# Nanobody mutations against a barstar family protein from Brevundimonas sp.

The target was a barstar family protein from Brevundimonas sp., and the binder was a nanobody of 122 residues.

Target sequence: MPLRLEIESGKIDGLEDVHDLVAELPGLPIWFGRNLDALSELAYFVKEPLDIVLINSSALERRLGRRDYKALMSTLEDIRDSPNDDPNWQPVTLTLTPLRR

Starting nanobody sequence: QVQLQESGGGLVQAGGSLRLSCAASGSSFIIIATGWYRQAPGKEREFVATIYSNGETAYADSVKGRFTISRDNAKNTVYLQMNSLKPEDTAVYYCAVFVRRSSGRRRFRRYWGQGTQVTVSS

Structure prediction before any mutation:
Amino acid sequence: MPLRLEIESGKIDGLEDVHDLVAELPGLPIWFGRNLDALSELAYFVKEPLDIVLINSSALERRLGRRDYKALMSTLEDIRDSPNDDPNWQPVTLTLTPLRR
Amino acid sequence: QVQLQESGGGLVQAGGSLRLSCAASGSSFIIIATGWYRQAPGKEREFVATIYSNGETAYADSVKGRFTISRDNAKNTVYLQMNSLKPEDTAVYYCAVFVRRSSGRRRFRRYWGQGTQVTVSS
Repeated sequence: MPLRLEIESGKIDGLEDVHDLVAELPGLPIWFGRNLDALSELAYFVKEPLDIVLINSSALERRLGRRDYKALMSTLEDIRDSPNDDPNWQPVTLTLTPLRR
Repeated sequence: QVQLQESGGGLVQAGGSLRLSCAASGSSFIIIATGWYRQAPGKEREFVATIYSNGETAYADSVKGRFTISRDNAKNTVYLQMNSLKPEDTAVYYCAVFVRRSSGRRRFRRYWGQGTQVTVSS
């Protein structure tokens, strides 16, 4: 079954909240780093395919500020855009839902 | 292509020290993280330590306070200083380097070293 990482913009006040969500993923080692570099290698450490979903993604820049938003999105897009033939790299999808009503 | 050169393993008495090195070379890559893992006979490979490009480190509980991971940026070399060694530290130690291409399409890849034997005698 695919794992799901939901980043709900209304519940995000900084990158630490994103790292909290990542740390809750089943099977992730407790030593897993709380930084964007560690996030970049997440697909090597999850044990199942991963769906990353950004809910109300249009609001995320306001919640994080421009610098942190750009850093997070660059990281997530790099993960999505890095197809990898290593059998230990789990498939990752990134879905943006710009508005929530 | 990334090339890894590991060194520093060997036989040591309990209480002794060893320093492992992992040198990465190649072109068109940015190193994101370098880690050490170990595998004893008949056991699963286990995490030892990692260092990220931002300098942050993480350690397995079993080695905290005894092992230190560090990086020489000029040589793209990561060191694992192992102090107060115990017989249960006996294993083949593997370097793992996680990279991103520095140009072109962004591609993440992990490379493993060949492993180096560490044997701690009582």

Every structure and every outcome below was computed; nothing was measured at the bench, so whether any of these designs binds is unknown. Residues are numbered sequentially along each chain shown, not by an antibody scheme.

## The site and the starting interface

Barstar itself is best known as the inhibitor of the ribonuclease barnase. The modelled site on this relative combined exposed aromatics (Trp31, Tyr44, Trp89) with many acidic residues, among them Asp37, Glu41, Asp78 and Asp85.

In the starting model, all three CDRs of the nanobody took part. Ile32 in CDR1 lay against the target's Asp37. In CDR2, Tyr52, Ser53, Asn54 and Glu56 covered the stretch from Gly33 to Ala38, while framework Phe47 rested on Trp31. CDR3 brought two aromatics, Phe98 and Phe108, and a run of arginines facing the acidic residues.

## Position 108 and the CDR2 face

The first mutant carried F108R. Phe108, in CDR3, packed against the target's Ser40, Asp78, Ile79, Ser82 and Trp89, and its backbone hydrogen-bonded to Asn84. Predicted binding was far weaker, and the running best stayed as it was. The model no longer placed the binder reliably, so no new contacts can be read. A likely reason is that a charged side chain replaced a nonpolar one among nonpolar neighbors.

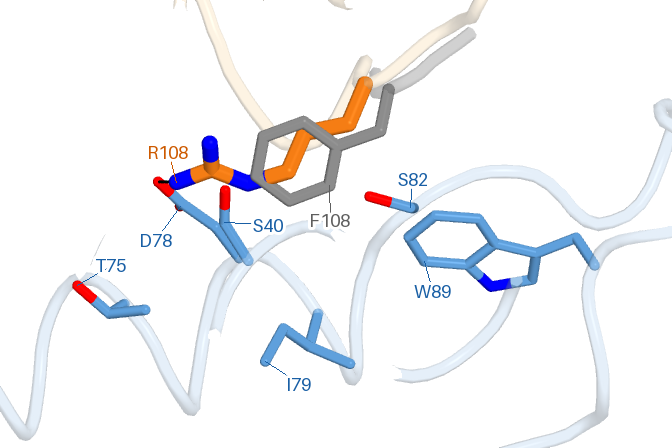
Close-up of F108R, with the old side chain in gray, the new one in orange, and target residues including Ser40, Asp78, Ile79 and Trp89 in blue. Only one of the repeated predictions is pictured each time, with dashes for its possible hydrogen bonds; a bond that most other predictions lack is treated as absent in the text.

The next mutation was A58K, at the edge of CDR2, where Ala58 made only slight contact with the target's Trp31. The mutation was predicted to be strongly deleterious and was not kept. Its pose was too uncertain to interpret. Lysine is much longer than alanine and charged, which may have suited the space beside Trp31 poorly.

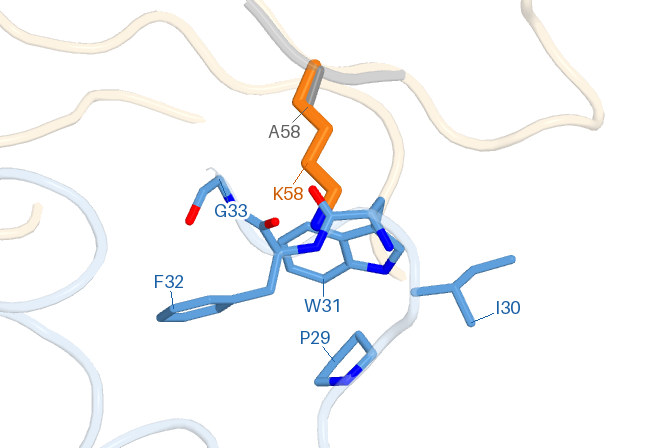
Close-up of A58K, laid onto the earlier design's pose, with target residues Pro29 to Gly33 drawn.

Y52F removed a single hydroxyl group. Tyr52, in CDR2, packed on the target's Gly33, Asn35, Asp37 and Ala38, and its side chain hydrogen-bonded to the backbone of Gly33. Predicted affinity fell sharply, and the running best was unchanged. The mutant gave no dependable pose. Since phenylalanine keeps the ring, the lost hydrogen bond is the plainest candidate for the cause.

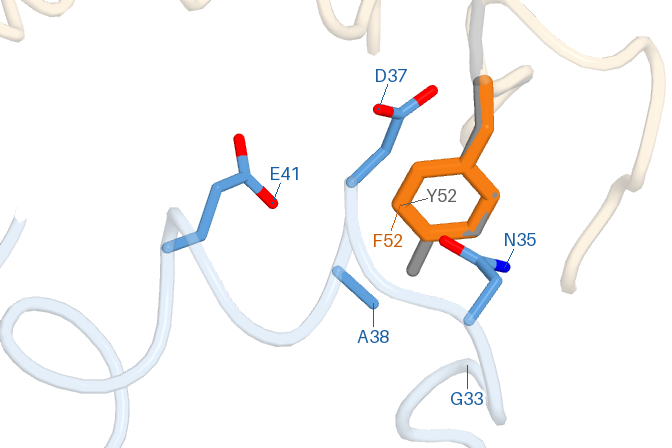
Close-up of Y52F, with target residues Gly33, Asn35, Asp37, Ala38 and Glu41 drawn.

The neighboring CDR2 residue was altered in S53V. Ser53 hydrogen-bonded to the target's Asp37 through both its side chain and its backbone. With valine there, binding was predicted to be much weaker, and the mutation was dropped. Again, the modelled placement could not be trusted. Valine cannot make a side-chain hydrogen bond, so it probably left the acidic Asp37 without a polar partner.

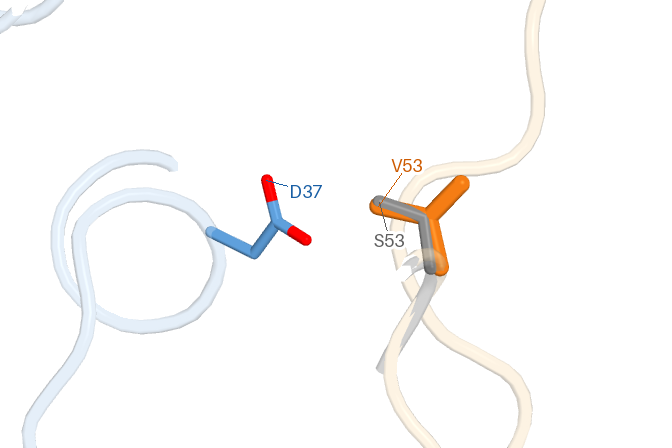
Close-up of S53V, laid onto the earlier design's pose, with the target's Asp37 drawn.

Y59Q was made at another CDR2 position, where Tyr59 made only marginal contact with the target's Trp31. The result was a decrease in predicted affinity, plain but not among the largest, and the running best stood. Gln59 grazed Trp31 much as the tyrosine had, so the contacts do not explain the loss.

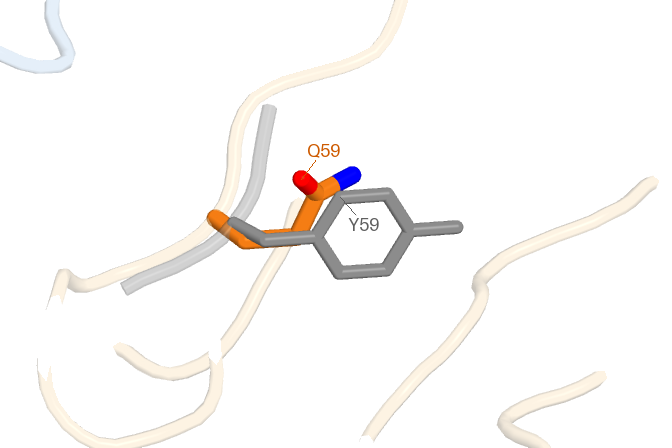
Close-up of Y59Q, where no target residue is close enough to be drawn.

## Positions 98 and 52

F98L replaced an aromatic residue in CDR3. Phe98 packed on the target's Ser40, Glu41, Tyr44 and Trp89. This mutant was predicted to bind far more weakly, and Phe98 was retained. No reliable set of contacts came with the new side chain. Leucine is nonpolar too, but it lacks the flat ring, which may matter beside Tyr44 and Trp89.

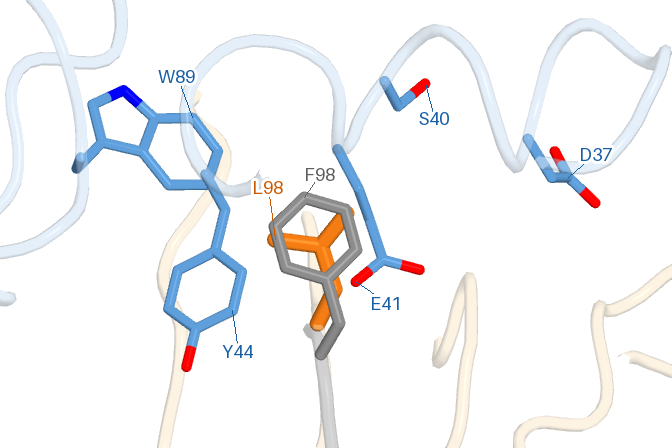
Close-up of F98L, with target residues Asp37, Ser40, Glu41, Tyr44 and Trp89 drawn.

Position 52 was then revisited with Y52V. The running best still had Tyr52 packed across the target's Gly33, Asn35, Asp37 and Ala38 and hydrogen-bonded to the Gly33 backbone. Predicted binding was much weaker once more, and the tyrosine remained. The model could not settle on a pose. Valine has neither the ring nor the hydroxyl, so both packing and hydrogen bonding were probably compromised.

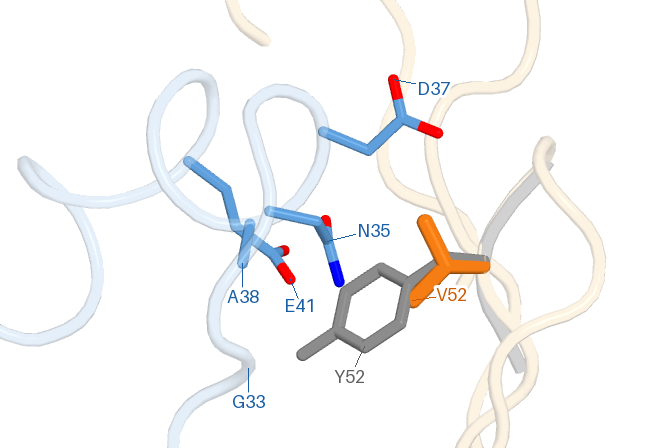
Close-up of Y52V, laid onto the earlier design's pose, with target residues Gly33, Asn35, Asp37, Ala38 and Glu41 drawn.

## Positions 108 and 58

F108I put a smaller nonpolar residue where Phe108 had packed on the target's Ser40, Asp78, Ile79, Ser82 and Trp89. Predicted affinity increased, and F108I was carried forward in a new running best. Ile108 kept all of that packing except Ile79, and its backbone hydrogen bond moved from Asn84 to Ser82. Elsewhere, Arg110 gained a salt bridge with Asp86, and Phe98 gained Phe45 but gave up Ser40 and Trp89; Tyr52 no longer packed on Asp37. Isoleucine probably suited the spot by staying nonpolar with less bulk, though the shifts elsewhere may have contributed.

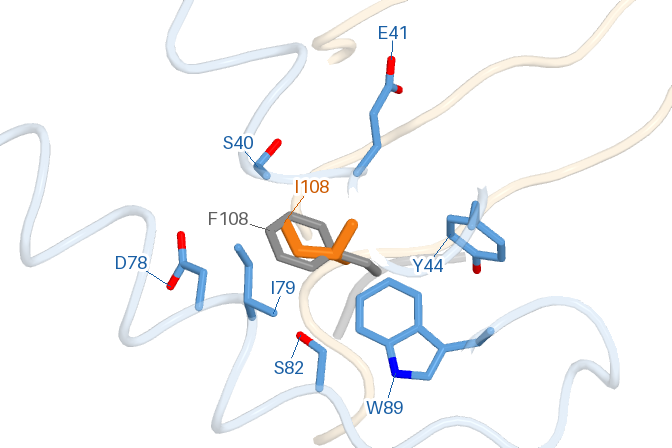
Close-up of F108I, with target residues including Ser40, Asp78, Ile79, Ser82 and Trp89 drawn.

The following mutant added A58V to that design. Ala58 now packed on the target's Trp31. The mutation was predicted to be beneficial, and it joined F108I in the running best. Val58 touched Trp31 and Gly33 only lightly, so the contacts do not account for the gain. A modest nonpolar side chain was at least compatible with this edge of the site.

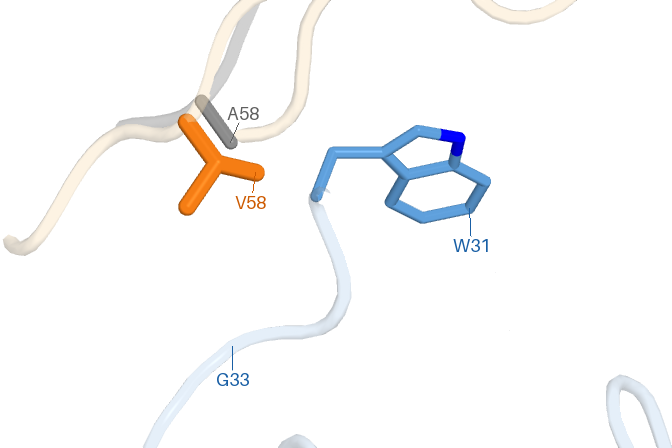
Close-up of A58V, with target residues Trp31 and Gly33 drawn.

## CDR1 and the end of CDR3

I32L exchanged one nonpolar CDR1 residue for another of the same size. Ile32 packed on the target's Asp37. Predicted binding was weaker, and isoleucine was kept. Leu32 still packed on Asp37, while the arginines rearranged: Arg106 took up contacts with Ser74 and Asp78, Arg100 lost its salt bridge with Asp78, and the backbone of Arg107 lost its hydrogen bond to Ser82. The different branching of leucine may have disturbed the fit, but the contacts do not settle the matter.

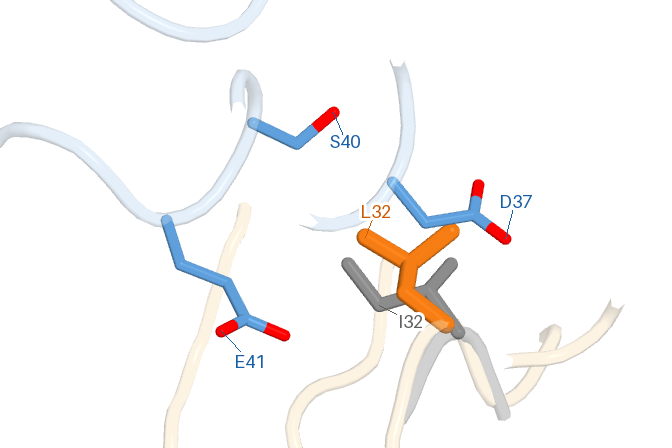
Close-up of I32L, with target residues Asp37, Ser40 and Glu41 drawn.

R110L removed a charge near the end of CDR3. In the running best, Arg110 packed on the target's Tyr44, formed a salt bridge with Asp86, hydrogen-bonded to Asn88, and made a backbone hydrogen bond to Tyr44. Predicted affinity fell, and the mutation was not adopted. Leu110 packed on Tyr44 and Asp86 but made none of the polar contacts, although Arg100 gained a hydrogen bond to Ser40. Loss of a positive charge beside an acidic residue is the likely reason.

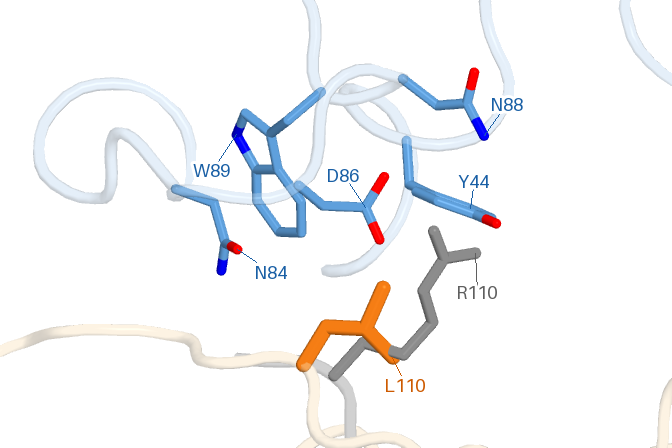
Close-up of R110L, with target residues Tyr44, Asn84, Asp86, Asn88 and Trp89 drawn.

A33S introduced a small polar group in CDR1, where Ala33 had made only faint contact with the target's Glu41. Binding was predicted to be stronger, and A33S joined F108I and A58V in the running best. Ser33 hydrogen-bonded to Glu41, a reasonable source of the gain. Other contacts shifted too: the backbone of Ile108 gained a hydrogen bond to Tyr44 as that of Arg110 lost one, Ile108 no longer packed on Trp89, and Tyr52 lost its hydrogen bond to the Gly33 backbone.

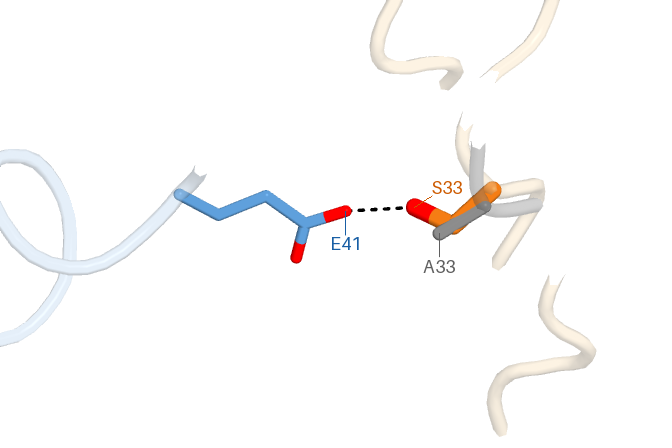
Close-up of A33S, with the target's Glu41 drawn.

## The CDR3 arginines

R109Y replaced an arginine that packed on the target's Asn84. The mutant was predicted to bind less well, so Arg109 stayed. Tyr109 held no steady contact with the target. Arg110 lost its salt bridge with Asp86 and Ile108 lost its packing on Ser82, while Arg106 gained a salt bridge with Asp78. Removing a positive charge from this acidic region may have cost something, both directly and through the neighboring residues.

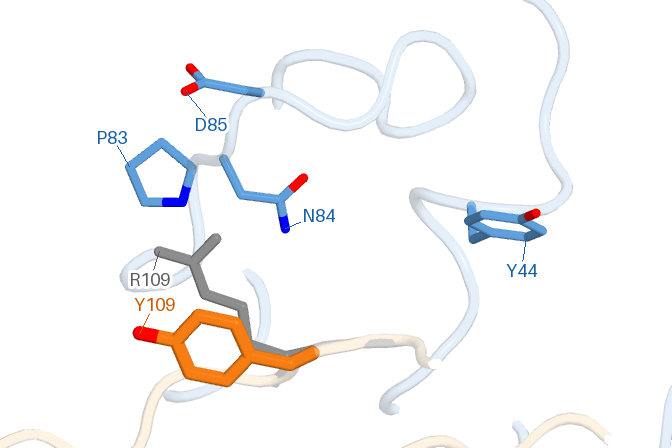
Close-up of R109Y, with target residues Tyr44, Pro83, Asn84 and Asp85 drawn.

R106N tested the arginine that hydrogen-bonded to the target's Ser74 and packed on Asp78. This mutation was predicted to be neutral, and the running best was left unchanged. Asn106 only brushed Asp81, Ser82, Pro83 and Asn84. Arg107, however, now packed on Asp78 and made a backbone-to-backbone hydrogen bond with Asp81, which may have compensated for the lost contacts.

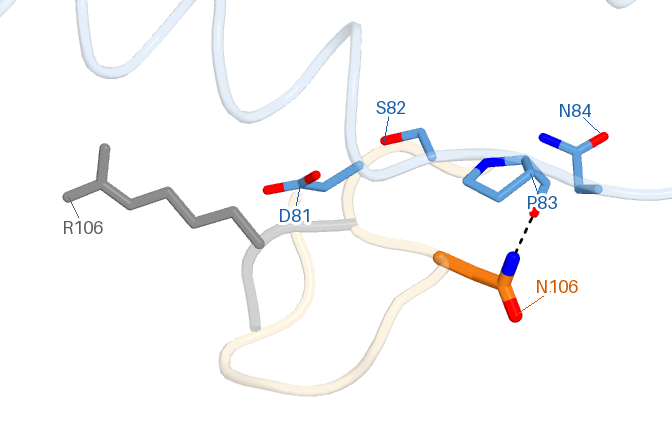
Close-up of R106N, with the old binder laid onto the new pose and target residues Asp81, Ser82, Pro83 and Asn84 drawn.

## Positions 32 and 108

I32Y placed a large aromatic residue in CDR1, where Ile32 packed on the target's Asp37. Predicted affinity dropped steeply, and Ile32 was retained. Tyr32 actually made more contacts, packing on Asp37 and Ser40 and hydrogen-bonding to Asp78. Meanwhile, the Ile108 backbone lost its hydrogen bond to Tyr44, and Arg110 lost its bond to Asn88. The added bulk may have strained the surrounding fit.

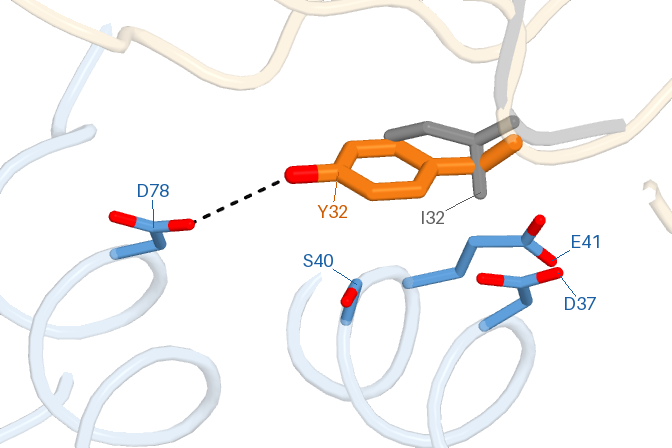
Close-up of I32Y, with target residues Asp37, Ser40, Glu41 and Asp78 drawn.

I108R brought arginine back to position 108, this time in place of isoleucine. Ile108 packed on the target's Asp78 and Ser82, with backbone hydrogen bonds to Tyr44 and Ser82. The mutation was predicted to be severely deleterious and was rejected. Arg108 formed a salt bridge with Asp78, hydrogen-bonded to Ser40, and packed on Ser40, Asp78 and Ser82. These contacts look favorable and do not explain the result; crowding of like charges among the CDR3 arginines is one possibility.

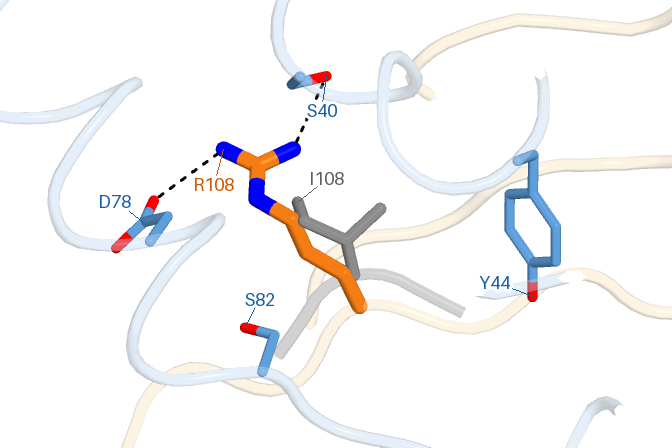
Close-up of I108R, with target residues Ser40, Tyr44, Asp78 and Ser82 drawn.

## The overall best design

The overall best was the running best carrying F108I, A58V and A33S. Its predicted binding was far stronger than that of the starting nanobody, and its modelled interface was confident.

Final nanobody sequence: QVQLQESGGGLVQAGGSLRLSCAASGSSFIIISTGWYRQAPGKEREFVATIYSNGETVYADSVKGRFTISRDNAKNTVYLQMNSLKPEDTAVYYCAVFVRRSSGRRRIRRYWGQGTQVTVSS

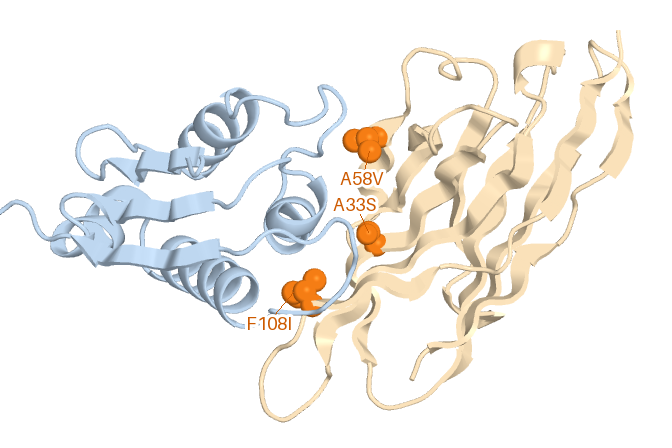
The whole final complex, with the target in pale blue, the binder in pale orange, and the side chains that differ from the start as orange spheres.

## What this target wants from a binder

The predictions favored a nonpolar residue of moderate size at position 108: isoleucine ranked above phenylalanine, and arginine failed in both backgrounds, even with a salt bridge to the target's Asp78. At position 98 they favored phenylalanine over leucine, beside Tyr44. Isoleucine was preferred at position 32 to both leucine and the bulkier tyrosine.

In CDR2, Tyr52 and Ser53 appeared to carry much of the interface around the target's Gly33 to Ala38, and replacements without their polar groups fared badly. The role of the Tyr52 hydroxyl remains uncertain, because its hydrogen bond to Gly33 was absent from the final model. Position 58, near Trp31, favored small nonpolar valine over alanine, whereas lysine did poorly. Serine at position 33 was favored, plausibly for its hydrogen bond to Glu41.

Positive charge suited the acidic rim selectively. Arg110 and Arg109 were worth keeping, whereas Arg106 could become asparagine with little predicted change. The predictions therefore advise against adding charge at positions 108 or 58, trimming the aromatics at 52 and 98, or judging a mutation by its number of contacts alone.